Student: An isoleucine on one of the target's helices sits amid several hydrophobic binder side chains. What are these two proteins?

Tutor: The target is a DinB family protein from Chloroflexota, and its partner is a 78-residue minibinder. Structures and binding outcomes alike are computed, not measured.

Student: Then we start from these sequences.

Target: MREGLLAAFDGLSDELMCEPSIDGWSVKDHLAHIALWDDIRASEVVRISAGHESAWRATGDQDAAYNALAYSLRRGFSLGQVRWELTTSRQRLIDAISSATPRGLDPSRYGEAGLRSSHEAAHAGWIARWRRERGI

Binder: SFIEELEKMAKKADTVEELVKAIKVVAKMLKKMQKKGASHEIIYKLQRLLNELVERLFDKIDSDDDDDDDDDRRRFRR

The two are predicted to dock like this:
Amino acid sequence: MREGLLAAFDGLSDELMCEPSIDGWSVKDHLAHIALWDDIRASEVVRISAGHESAWRATGDQDAAYNALAYSLRRGFSLGQVRWELTTSRQRLIDAISSATPRGLDPSRYGEAGLRSSHEAAHAGWIARWRRERGI
Amino acid sequence: SFIEELEKMAKKADTVEELVKAIKVVAKMLKKMQKKGASHEIIYKLQRLLNELVERLFDKIDSDDDDDDDDDRRRFRR
């Protein structure tokens, strides 16, 4: 749930948001990753609703490679841009859902990315655990 | 208030069709309130409700056995 994600990093300083100490990722990196996958899913809903096939039938190795590349490209975003990306990508997903055809709501049409959020609860859990371990 | 009525409507939505309909109603209201310059509190509540509906929709139509395994720290998850 988005509310749980926002609560997980509430009260962190900007410096701590950008500290890359969650197994090499910062909180900012996690948010950029969530925003990326909301955008990908929004595009998938639009694509499949339009009668086309999923672009995301990737394997675990392909997903890992893509996440690593996207991480390297997006980690240069400012925290302000990442906050904007997070909000804007979710709005795009909502807009796509609001206009989806029955085909675009059929999970059998989707690849392994699926029609779902980017596992925000898992990312929130990793942030919360990191905060407990650091006493922050 | 109209927020409480939207929350009641959202709580009743259960099928995929009902959830999509509720999403459309709440999203339209959010756009209307944003254009009218509604308070930050109203905008926040509508956004929160919309996110909750989207999550419920995904839970309803994506029965993928998502592994809740915390080992995803190795960055193999979307």

Each round mutates the parent, the best binder so far. What would you expect Glu55→Asp to do to binding?

Tutor: Probably strengthen it. On binder helix 3, glutamate only grazes the target's Met1, while aspartate packs against it. The shorter side chain seems to fit more snugly, and this becomes the parent.

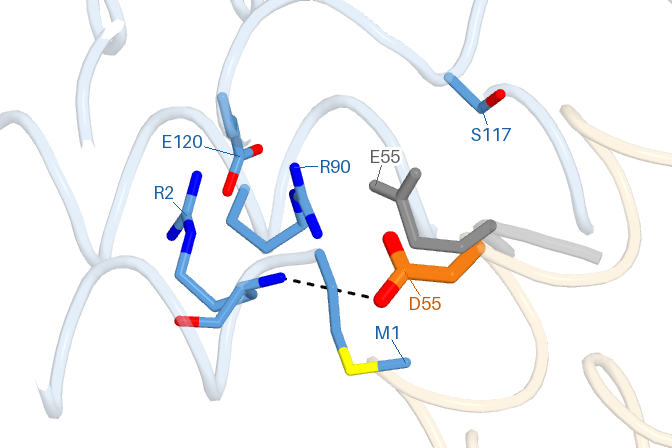
Glu55→Asp near target Met1 and Arg2, with the old side chain gray, the new one orange and target residues blue. Here and below, any dashes link polar atoms that lie close in one sampled model; some don't hold up in repeat predictions, and the text doesn't count them.

Student: Does Lys24→Arg make it a weaker binder?

Tutor: No, predicted binding is about unchanged. On helix 2, arginine keeps lysine's packing against target Ser98 and adds hydrogen bonds to the backbone of Ser98 and Ala100. The pose shifts, with no net benefit, so the parent stays.

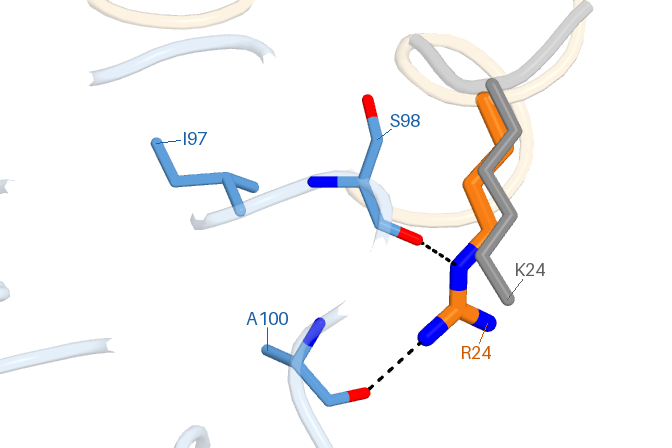
Lys24→Arg beside target Ser98 and Ala100.

Student: True or false: Asn51→Lys strengthens binding.

Tutor: False; predicted binding is far weaker. On helix 3, asparagine packs against target Arg2 and hydrogen-bonds to Arg90. With lysine, no reliable binding arrangement emerges, plausibly because a long, positive side chain suits those arginines poorly.

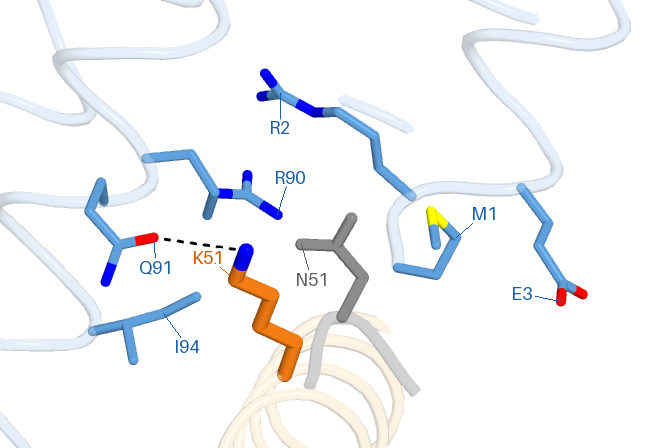
Asn51→Lys near target Arg2 and Arg90.

Student: Which way does affinity move with Asp55→Pro + Arg75→Gln?

Tutor: Sharply downward, in the prediction. Pro55 keeps target Met1 and reaches Ser117. In the binder's tail, position 75 trades a backbone hydrogen bond to target Asn67 for packing on Trp126. Binder Lys31 also loses its salt bridge to Asp95. Proline may distort helix 3, though neither mutation is tested alone.

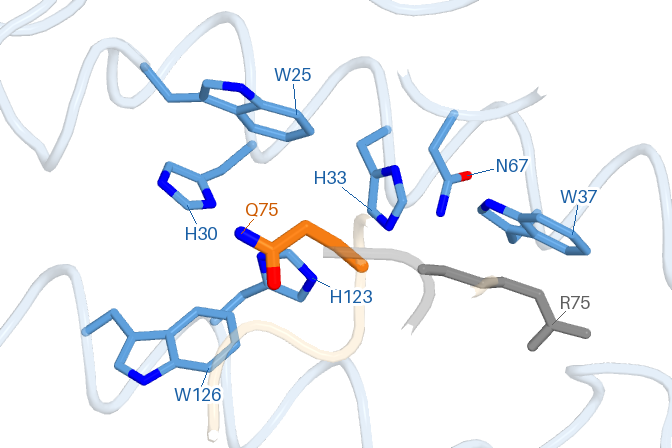
Arg75→Gln near target Asn67 and Trp126.

Student: I wonder whether Ile23→Thr + Asn51→Gln weakens it.

Tutor: Yes, the modelled loss is large, with no dependable pose. Ile23, on helix 2, packs against target Ile97; threonine is smaller and more polar. Glutamine may be too long for Asn51's bond to target Arg90. Either could be responsible.

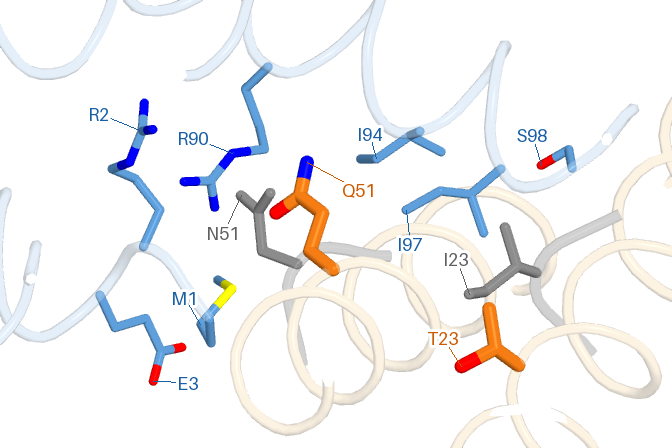
Ile23→Thr + Asn51→Gln near target Ile97 and Arg90.

Student: What should I expect from Asp62→Thr + Arg74→Ser?

Tutor: Probably nothing. On helix 3, Thr62 adds target Leu115 to aspartate's contact with Arg116. In the tail, Ser74 touches target Trp126, where arginine has no steady partner. Binder Phe58 swaps Arg116 for Arg41, and the parent stands.

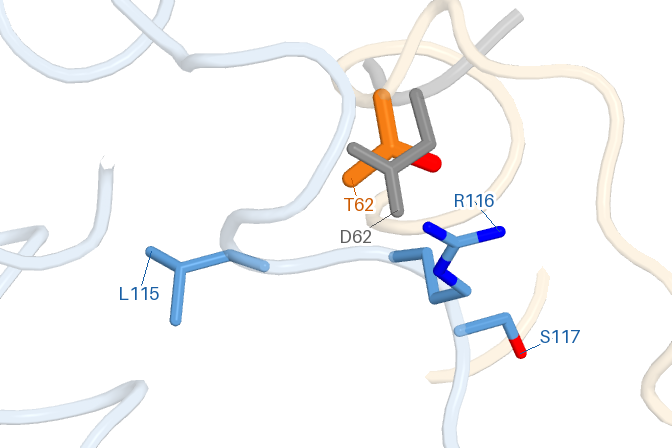
Asp62→Thr near target Leu115 and Arg116, with the old binder laid onto the new pose.

Student: Does Ile43→Leu + Ile61→Leu weaken binding?

Tutor: No, it is predicted to strengthen, and both mutations join the parent. Both lie on helix 3. Position 43 has no steady target contact either way, while 61 packs against target Pro107 and Leu115 before and after. The contacts don't explain the gain.

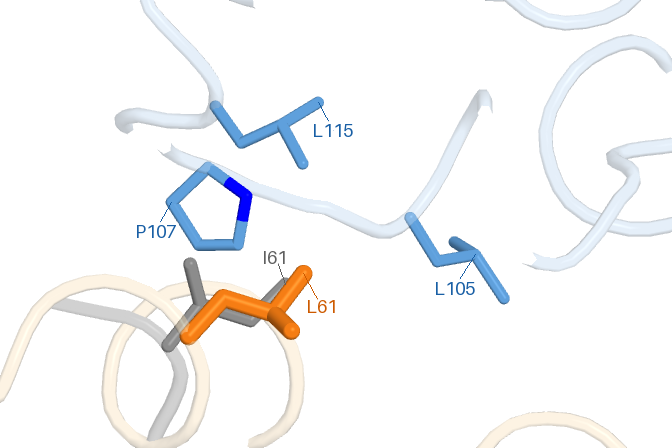
Ile61→Leu beside target Pro107 and Leu115.

Student: True or false: Leu50→Arg + Leu61→His improves binding.

Tutor: False; computed binding falls steeply. Arg50, on helix 3, keeps target Ile94 and adds a hydrogen bond to Gln91. His61 keeps leucine's partners and bonds to target Leu105's backbone. But the binder loses Ile23's packing on Ile97 and Asn51's bond to Arg90. Polar groups on these hydrophobic patches may disturb the wider fit.

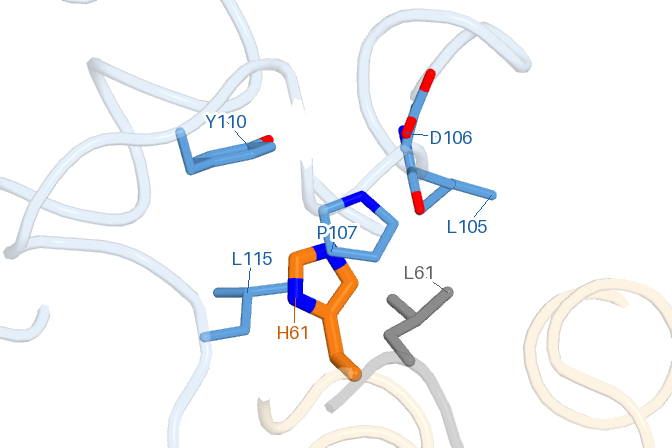
Leu61→His near target Leu105, Pro107 and Leu115.

Student: Where does affinity go with Ile23→Gln + Asp55→Thr?

Tutor: Far downward, by prediction, and no trustworthy pose remains. In the parent, Ile23 covers target Ile97, and Asp55 packs on Met1 and hydrogen-bonds to its backbone. A polar residue at 23 is again suspect, but Thr55 could contribute.

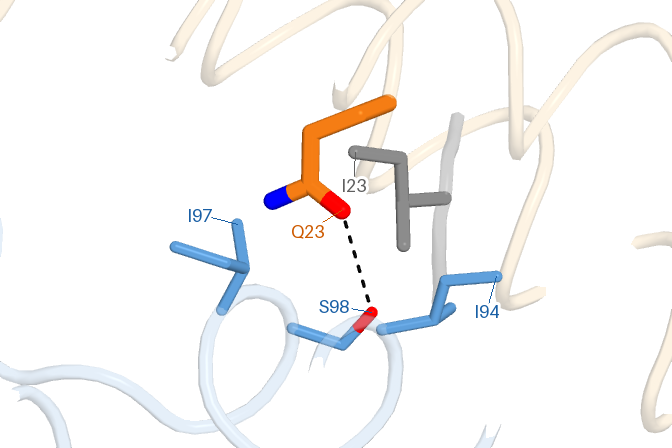
Ile23→Gln near target Ile94, Ile97 and Ser98.

Student: Might Ile23→Phe + Lys24→Arg make it weaker?

Tutor: Yes, weaker in the model. Phe23 spreads beyond target Ile97 to Ile94 and Ser98, Arg24 bonds to the backbone of Ser98 and Ala100, and the pose shifts. Arg24 alone is neutral on an earlier parent, so the ring's bulk is the likelier cause.

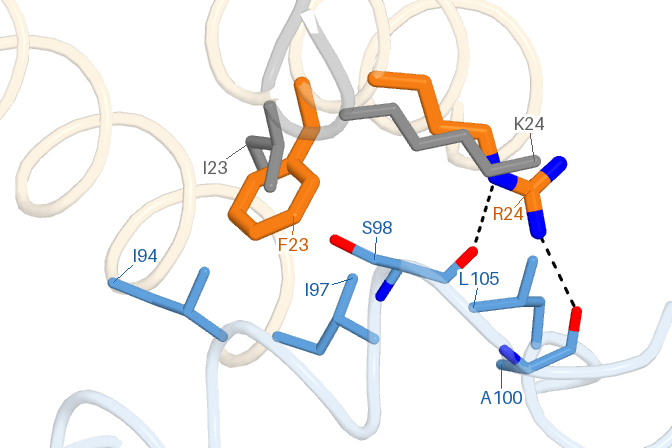
Ile23→Phe + Lys24→Arg near target Ile94, Ile97, Ser98 and Ala100.

Student: What would you expect of Leu61→Val?

Tutor: Probably no real change. The smaller valine lets go of target Pro107 but keeps Leu115, which apparently suffices. The parent keeps leucine.

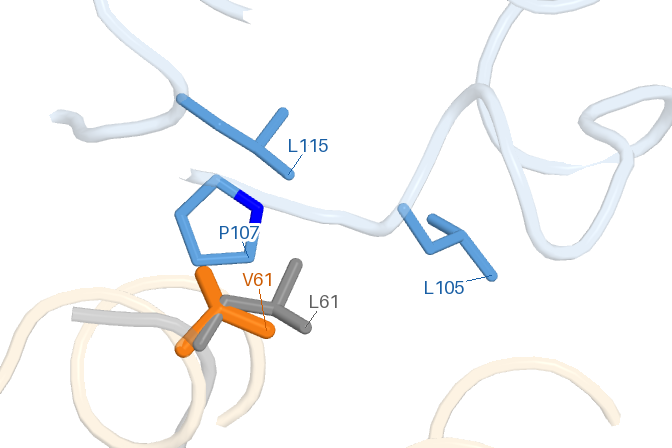
Leu61→Val beside target Pro107 and Leu115.

Student: Is the binder weaker with Asn51→Gln + Phe76→Tyr?

Tutor: Yes, far weaker, as modelled. Gln51 packs against target Arg2 and Arg90 but lacks asparagine's hydrogen bond. In the tail, Phe76 nestles among target Trp25, His30, His123 and Trp126, whereas tyrosine merely brushes Asn67. Binder Val54 also leaves Ile97. Either mutation could be costly.

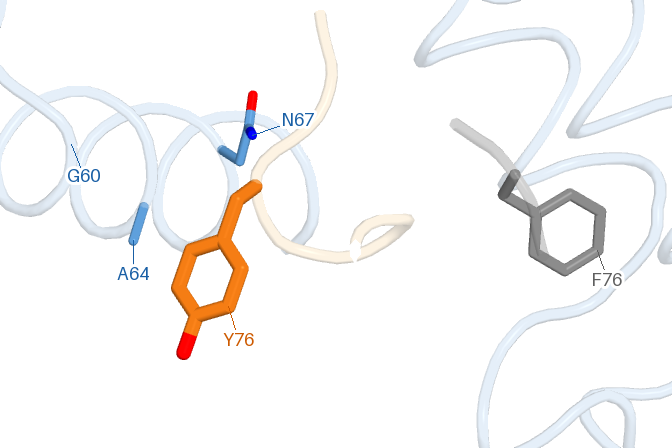
Phe76→Tyr near target Ala64 and Asn67, with the old binder laid onto the new pose.

Student: True or false: Lys31→Arg + Arg74→Glu strengthens binding.

Tutor: False; predicted binding is essentially unchanged, so neither is kept. On helix 2, lysine's salt bridge to target Asp95 fades to a light touch with arginine. Position 74 goes from grazing target Gly60 to no steady contact. That bridge may be dispensable.

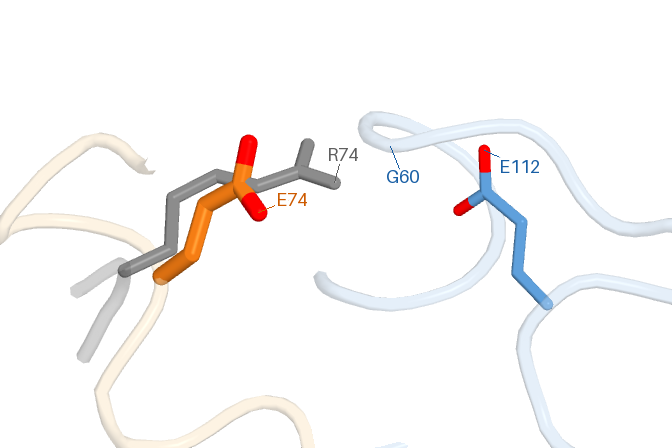
Arg74→Glu near target Gly60 and Glu112.

Student: In which direction does Leu61→Ile move affinity?

Tutor: Downward, the prediction says. Both residues pack on target Pro107 and Leu115, though binder Phe76 loses His123. This reversal suggests Leu61 contributes to the earlier gain. Valine also branches near the backbone and is tolerated, so branching alone can't explain it.

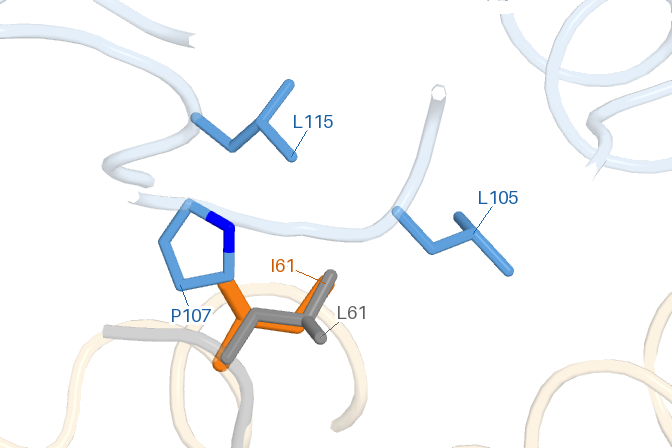
Leu61→Ile beside target Pro107 and Leu115.

Student: I wonder whether Lys24→Arg + Arg75→Glu gives a weaker binder.

Tutor: Stronger, in fact, as computed, and both enter the parent. Arg24 again adds backbone bonds to target Ser98 and Ala100. Position 75 goes from skimming target Trp25 to skimming His33, Asn67 and Trp126. Arg24's earlier neutral result hints at Glu75 or the combination, but such faint contacts explain little.

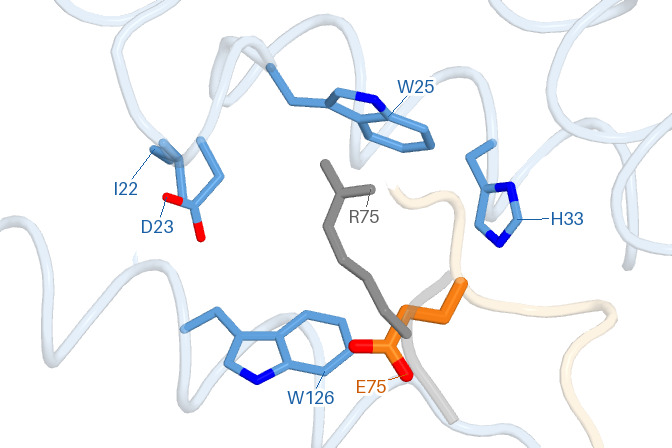
Arg75→Glu near target Trp25, His33 and Trp126.

Student: What do you expect Asn51→Asp + Asp59→Lys to do?

Tutor: Probably nothing, so the parent stays. Asp51 still packs on target Arg2 and turns the hydrogen bond with Arg90 into a salt bridge. On helix 3, Lys59 gives up aspartate's hydrogen bond to target Ser117. A gain and a loss may cancel.

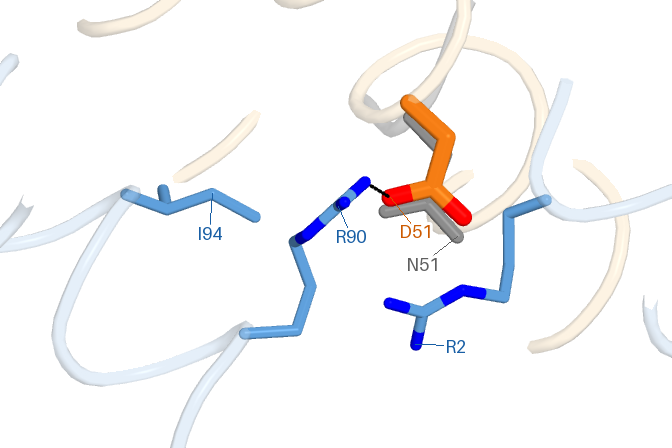
Asn51→Asp near target Arg2 and Arg90.

Student: Which design comes out best?

Tutor: The one carrying Lys24→Arg + Ile43→Leu + Glu55→Asp + Ile61→Leu + Arg75→Glu. It is predicted to bind far better than the starting binder, with a confidently modelled interface.

Final binder: SFIEELEKMAKKADTVEELVKAIRVVAKMLKKMQKKGASHEILYKLQRLLNELVDRLFDKLDSDDDDDDDDDRREFRR

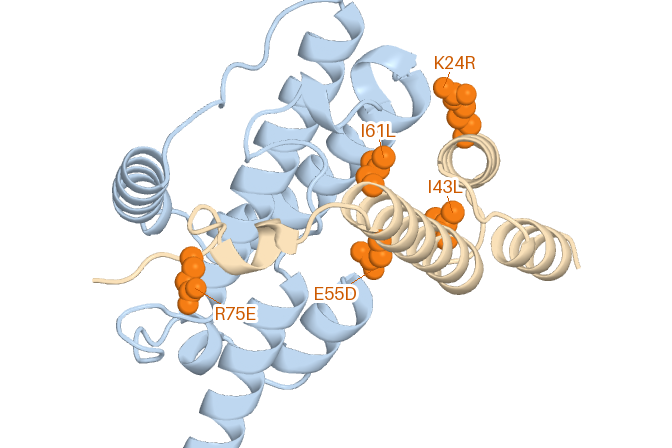
The final complex, with the target pale blue, the binder pale orange and side chains that differ from the start as orange spheres.

Student: So what does this target want from a binder?

Tutor: The predictions favor hydrophobic cover for target Ile94, Ile97 and Leu115. Binder Ile23, Leu50, Val54, Leu57 and Phe58 supply much of it, although the last three are never varied. At 61, leucine or valine fares better than isoleucine.

Around that core, they favor short polar side chains: aspartate at 55 against target Met1, and asparagine, or perhaps aspartate, at 51 facing Arg90. Arg24 helps in company with Glu75.

They disfavor lysine at 51. On evidence from paired mutations only, avoid glutamine there, polar or bulky replacements at 23, arginine at 50 with histidine at 61, proline or threonine at 55, and tyrosine at 76. Extra contacts alone do not promise better predicted binding.